User: The target is a YhcH/YjgK/YiaL family protein from Lachnospiraceae.

Target sequence: MIIDKTSNLELYKSLIPHLDVILNFARKAAEKPVGTYPYPGGRIMIQEGETRALEGAEFESHKNFLDLQWILEGKEMMEYANIHDLTETVPYNTEKDIQFWQGKGSLMEVPAGTFYLVYPEDGHKPCCHTEKKNTYRKMVVKIPV

Starting minibinder: MPLTEEEIKERFKKVIIELKFAESSEEEMALARELLELFERYGGQLSDEVLDQILDYYFKYLQ

Advisor: All structures and binding outcomes here are computed predictions, with none measured in an assay.

User: With the starting binder as the baseline, what does E40L+L55H do?

Advisor: Binder Glu40 hydrogen-bonds to target His18, and binder Leu55 rests against target Asn24, Phe25 and Lys28. The variant is predicted to bind far more weakly, so the baseline stands. No reliable pose emerges, but losing a hydrogen bond and putting a polar ring beside Phe25 could both contribute.

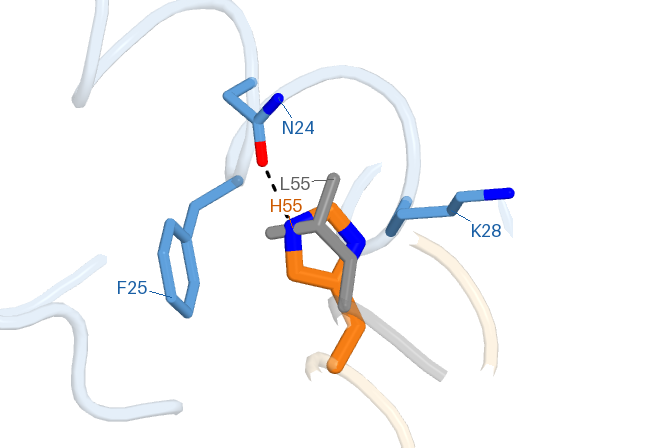
L55H beside target Asn24, Phe25 and Lys28, with the old side chain gray, the new one orange and target residues blue. Dashes in these pictures mark polar contacts in a single prediction; the text goes by what most predictions agree on, which may be fewer bonds.

User: What about A32L+L62V?

Advisor: Ala32, in the binder's second helix, grazes target Pro40, while Leu62, in its tail, grazes target Pro38. This pair is predicted to bind more tightly and becomes the baseline. Leu32 lightly touches target Pro38, Tyr39 and Pro40, and Val62 stays near Pro38. Binder Phe39 gains contact with Pro40, which may help, although binder Tyr58 and Phe59 lose some contacts.

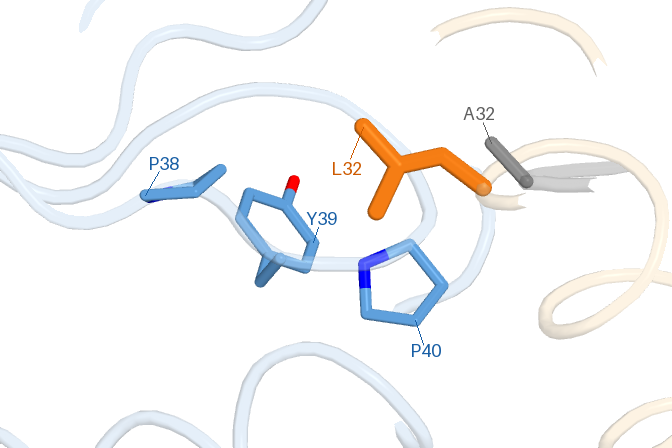
A32L with target Pro38, Tyr39 and Pro40.

User: How does E10Q+L35I fare?

Advisor: Glu10, in the first helix, has no steady target contact; Leu35, in the second, lies against target Pro40. Predicted binding is weaker. Ile35 still meets that proline, but binder Phe39 no longer does. Altered packing or the lost charge could be responsible.

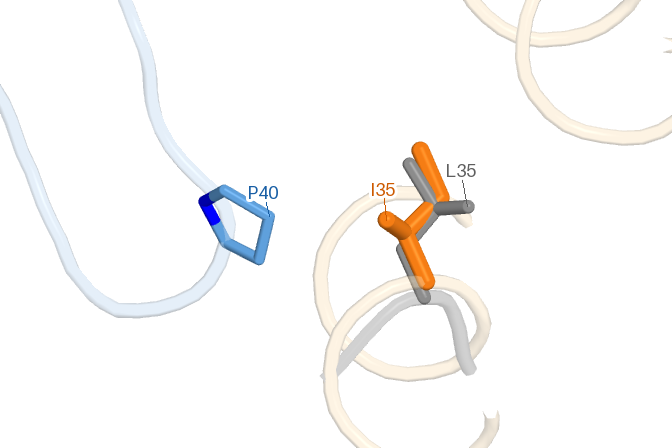
L35I next to target Pro40.

User: And L32A+L55I?

Advisor: Leu32 skims the target's Pro38 to Pro40 stretch, and Leu55, in the third helix, meets target Asn24, Phe25 and Lys28. The result is predicted to bind more tightly, making the baseline the starting sequence with L55I+L62V. Ile55 keeps the same partners, the restored Ala32 settles onto Pro40, and binder Asp52 switches its salt bridge from target Lys28 to Arg27. Together, the replacements may seat the helices better.

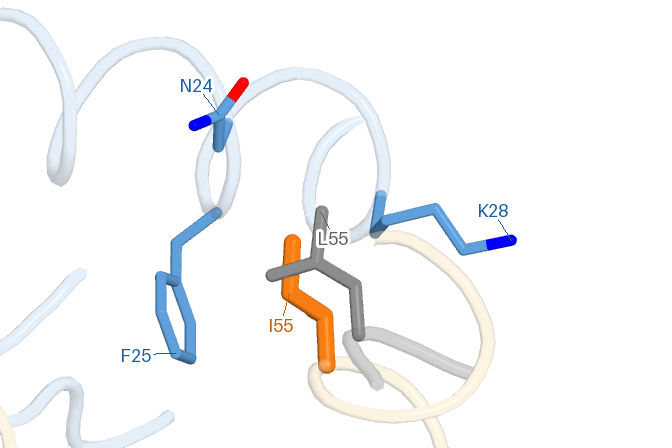
L55I against target Asn24, Phe25 and Lys28.

User: What happens with A32L+F59N?

Advisor: Ala32 sits on target Pro40, while Phe59, in the third helix, nestles among target Phe25, Lys28, Ala29, Lys32 and Tyr37. Much weaker binding is predicted. The binder moves, leaving Asn59 just brushing target Pro38 and Leu32 against target Gly41, Gly42, Phe65 and Pro144. Since an earlier baseline accommodates Leu32, the missing aromatic ring is the likelier cause.

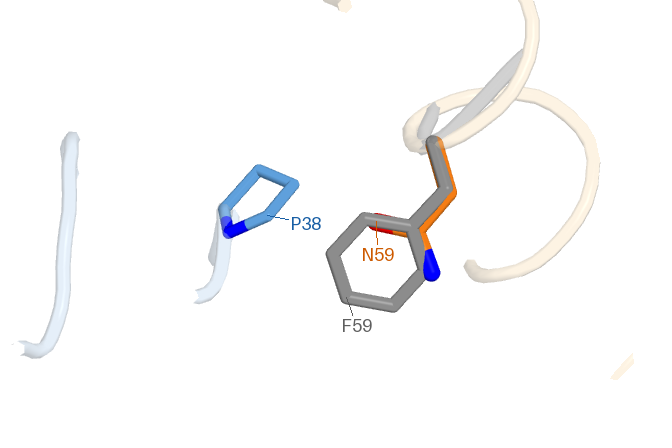
F59N near target Pro38, with the old binder laid onto the new pose.

User: What does L35D+L51E give?

Advisor: Leu35 contacts target Pro40, and Leu51, in the third helix, contacts target Asn24. This design is predicted to bind far more weakly. Asp35 remains against the proline and Glu51 hydrogen-bonds to Asn24, but that bond probably cannot repay the cost of drawing charged groups out of water.

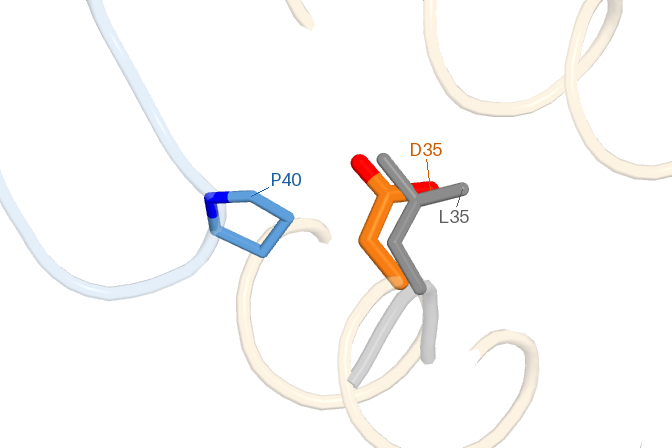
L35D beside target Pro40.

User: How about L36V+I55F?

Advisor: Leu36, in the second helix, spans target His18, Val21, Pro40 and Gly41; Ile55 meets target Asn24, Phe25 and Lys28. Predicted binding weakens sharply. Val36 loses Gly41, and although Phe55 keeps its neighbors, binder Asp52 trades target Arg27 for Lys28 while binder Asp56 loses its salt bridge. The larger ring may crowd the target helix.

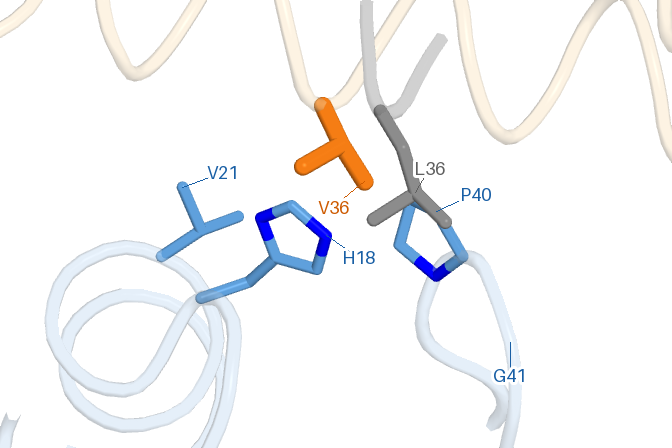
L36V among target His18, Val21, Pro40 and Gly41.

User: And L36V+V62I?

Advisor: Leu36 starts with those same partners, and Val62 leans on target Pro38. Predicted binding is about the same, so the baseline stays. Val36 gives up target Val21 and Gly41, while Ile62 holds Pro38. This tolerance of valine suggests that Phe55 is the main problem in the previous trial.

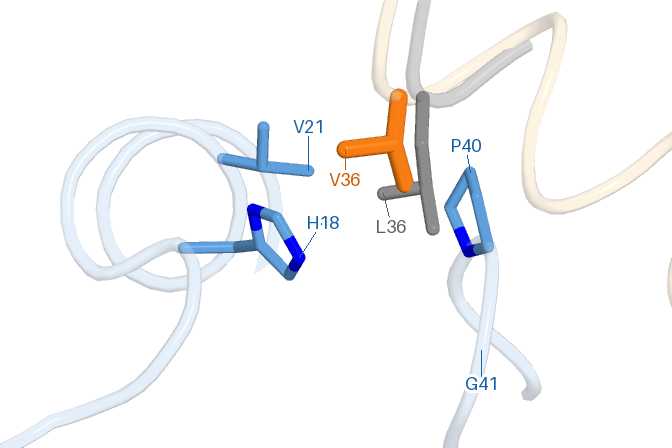
L36V with target His18, Val21, Pro40 and Gly41.

User: What comes of L36I+Y58F?

Advisor: Leu36 links the target's His18 and Pro40 regions, and Tyr58, in the third helix, covers target Phe25, Pro38, Tyr39 and Pro40. There is little change in predicted binding, and neither replacement is kept. Ile36 retains His18 and Pro40, and Phe58 preserves the tyrosine's contacts, so the ring seems to matter more than the hydroxyl.

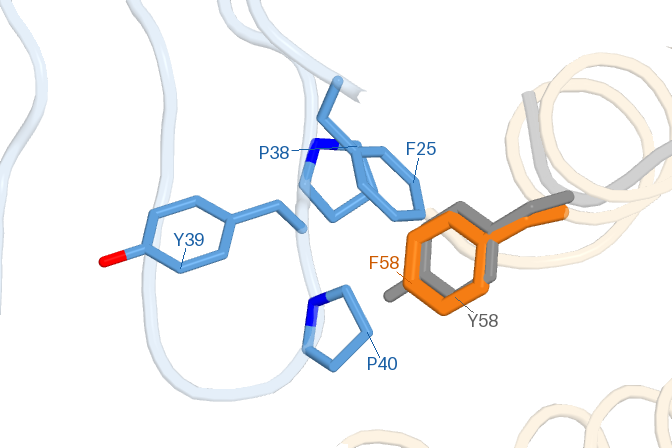
Y58F against target Phe25, Pro38, Tyr39 and Pro40.

User: What about E40Q+Q63A?

Advisor: In this baseline, Glu40 only brushes target His18, and the terminal Gln63 hardly reaches target Pro38. The variant is predicted to bind about as tightly, leaving the baseline in place. Gln40 has no lasting contact and Ala63 remains marginal, suggesting that both positions are peripheral.

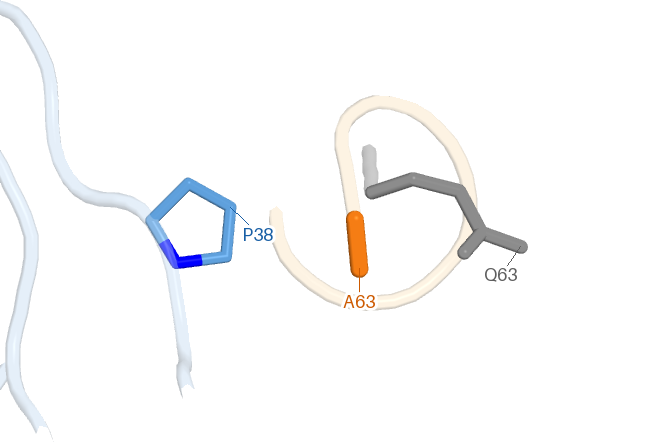
Q63A near target Pro38.

User: How does I55L+V62N compare?

Advisor: Ile55 lies against target Asn24, Phe25 and Lys28, and Val62 against target Pro38. The pair is predicted to bind much more weakly. Leu55 keeps the same partners, but Asn62 scarcely reaches the proline. A polar amide probably covers that ring poorly, and returning to leucine may add to the loss.

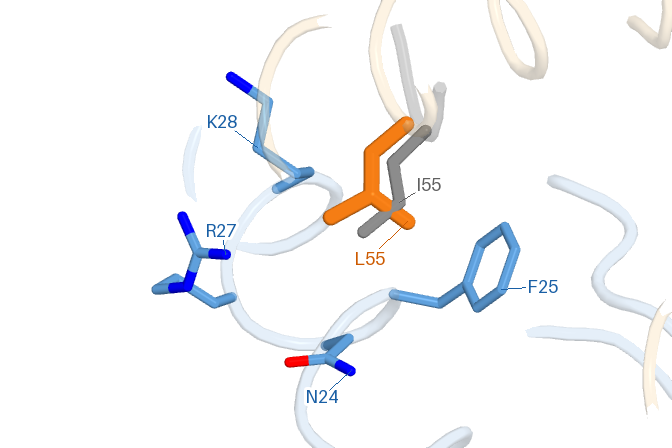
I55L with target Asn24, Phe25, Arg27 and Lys28.

User: What is the effect of L36S+F59L?

Advisor: Leu36 touches target His18, Val21, Pro40 and Gly41, while Phe59 fits between the target helix and target Tyr37. Predicted affinity falls steeply. Ser36 keeps His18 and hydrogen-bonds to the Pro40 backbone, and Leu59 touches only target Pro38. Both replacements shed nonpolar contact, so either could account for the drop.

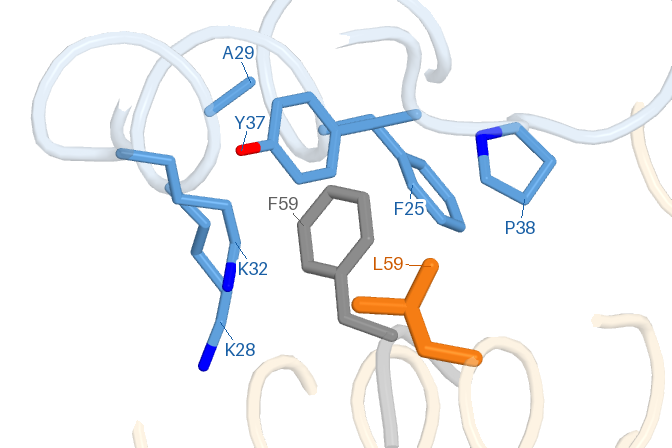
F59L among target Phe25, Lys28, Ala29, Lys32, Tyr37 and Pro38.

User: And L51Q+Y58V?

Advisor: Leu51 rests on target Asn24; Tyr58 reaches target Phe25 and the Pro38 to Pro40 stretch. This variant is predicted to bind more weakly. Gln51 merely grazes Asn24, and Val58 retains only Phe25. Valine is probably too short to stand in for the ring, though the looser contact at 51 may also count.

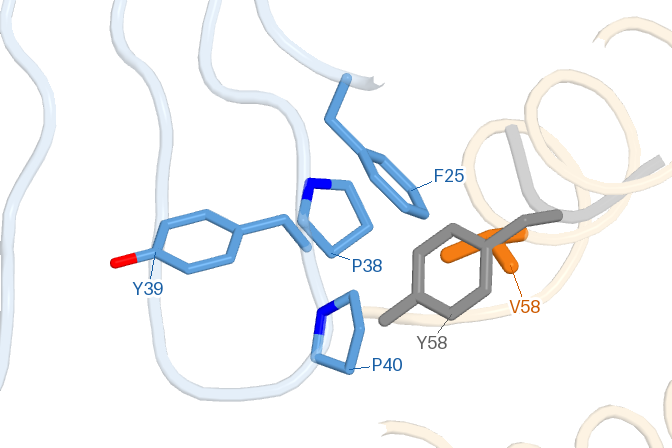
Y58V beside target Phe25, Pro38, Tyr39 and Pro40.

User: What does D52W+Q63V do?

Advisor: Asp52, in the third helix, forms a salt bridge with target Arg27 and touches target Lys28, while Gln63 skims target Pro38. Far weaker binding is expected. Neither new residue holds a steady contact, and the binder shifts, bringing its Ser25 to target Asn64, Thr94 and Asp97. As position 63 tolerates alanine, the likelier cause is swapping an acid for a bulky ring beside basic residues.

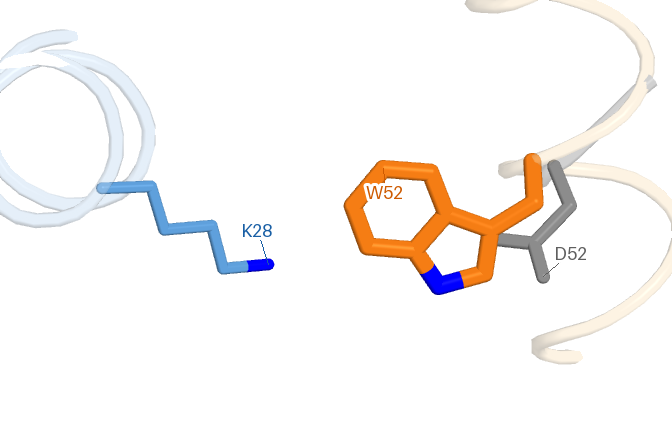
D52W near target Lys28, with the old binder overlaid on the new pose.

User: How does F39Y+I55F turn out?

Advisor: Phe39, in the second helix, presses on target Val21 and Phe25; Ile55 shares Phe25 and also meets target Asn24 and Lys28. The prediction is weaker binding. In a shifted pose, the new tyrosine adds target Pro40, Phe55 sits against target Phe25, Tyr39 and Pro40, and the salt bridges from binder Asp52 and Asp56 are lost. Bulk at 55 is again a plausible cause, but the hydroxyl's effect is not isolated.

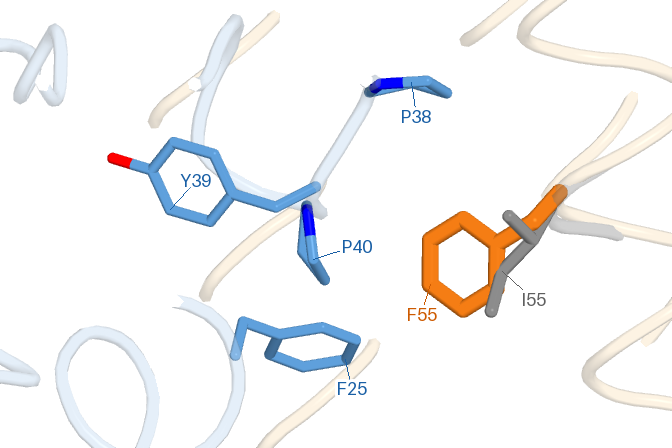
I55F with target Phe25, Pro38, Tyr39 and Pro40, the old binder laid onto the new pose.

User: What about E28S+L35V?

Advisor: Glu28, in the second helix, makes no consistent target contact, and Leu35 lies on target Pro40. This design is predicted to bind more tightly, and both replacements enter the baseline. Ser28 also lacks steady contact, and Val35 keeps Pro40. Binder Phe39 now reaches Pro40 too, and binder Phe59 adds target Pro38. Compact valine may allow a closer fit, although removing the charge at 28 could also help.

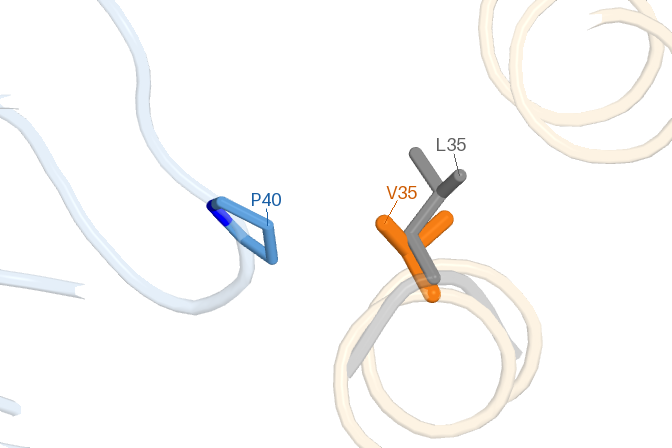
L35V against target Pro40.

User: What happens with V35F+I55W?

Advisor: Val35 touches target Pro40, and Ile55 touches target Asn24, Phe25 and Lys28. Modelled binding is much weaker. Phe35 stays on the proline and Trp55 extends to target Val21 and Pro40, but binder Phe39 loses Phe25 and Pro40, and binder Leu51 loses Asn24. The large rings appear to gain ground by displacing their neighbors.

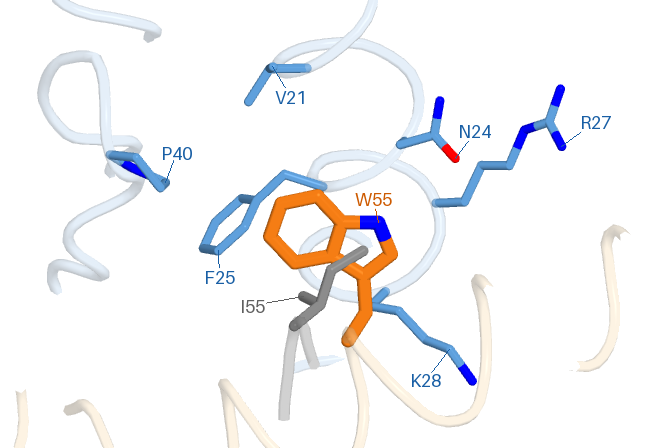
I55W among target Val21, Asn24, Phe25, Arg27, Lys28 and Pro40.

User: And Y58N+V62E?

Advisor: Tyr58 covers target Phe25, Pro38, Tyr39 and Pro40, with Val62 also on Pro38. The variant is predicted to bind far more weakly. Its pose is too uncertain to assign contacts, but an amide and an acid are presumably poor partners for this patch of rings.

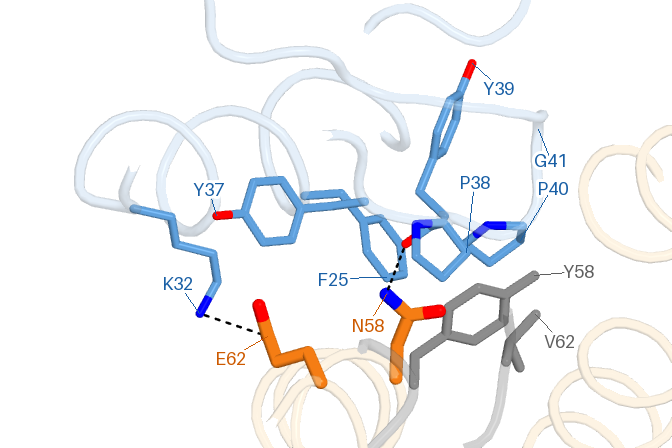
Y58N+V62E with target residues including Phe25, Pro38, Tyr39 and Pro40.

User: How does A32H+Y58R fare?

Advisor: Ala32 and Tyr58 both meet target Pro40, and the tyrosine also covers target Phe25, Pro38 and Tyr39. A large loss of binding is predicted. The binder slides, placing His32 on target Phe65 and Pro144 and Arg58 on target Gly42, while its Leu51 and Asp52 lose their contacts with the target helix. Losing the aromatic ring at 58, perhaps with crowding at 32, likely unseats it.

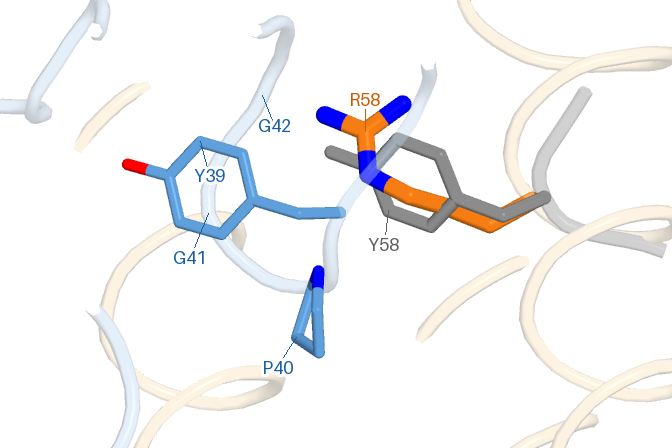
Y58R near target Tyr39, Pro40, Gly41 and Gly42, with the old binder overlaid on the new pose.

User: Which design is best overall?

Advisor: The baseline carrying E28S+L35V+L55I+L62V, which is predicted to bind far more tightly than the starting binder and has a confidently modelled interface.

Its sequence: MPLTEEEIKERFKKVIIELKFAESSEESMALAREVLELFERYGGQLSDEVLDQIIDYYFKYVQ

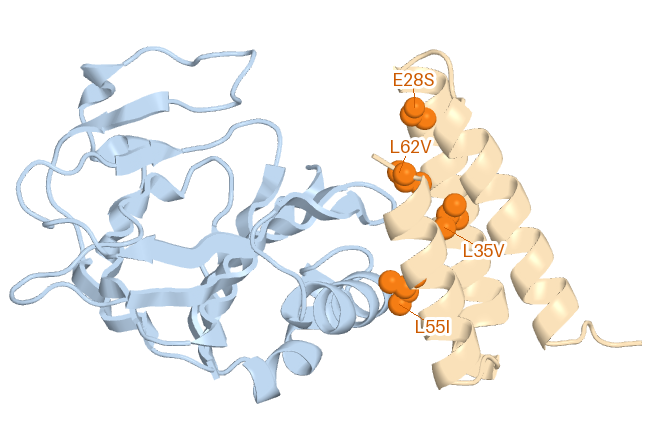
The whole final complex, with the target pale blue, the binder pale orange and side chains that differ from the start as orange spheres.

User: What does this target want from a binder?

Advisor: The predictions favor a closely fitted nonpolar face, formed by the binder's second and third helices, over target Val21, Phe25 and the Tyr37 to Pro40 stretch. Because the replacements come in pairs, preferences at single positions are inferences.

Aromatic rings at binder positions 39, 58 and 59 form the center around target Phe25, with either tyrosine or phenylalanine serving at 58. Smaller nonpolar side chains fit around them: alanine at 32 and valine at 35 on target Pro40, leucine at 51 and isoleucine at 55 on the target helix, and valine or isoleucine at 62 on target Pro38. Position 36 accepts leucine, isoleucine or valine. At the edge, binder Asp52 and Asp56 complement target Arg27 and Lys28, while positions 40 and 63 appear more forgiving.

The predictions disfavor aromatic bulk at 55, loss of the rings at 58 or 59, tryptophan in place of the acid at 52, and polar or charged side chains at 35, 36, 51 or 62. They favor side chains that fit alongside their neighbors over larger ones that reach more of the target by pushing those neighbors aside.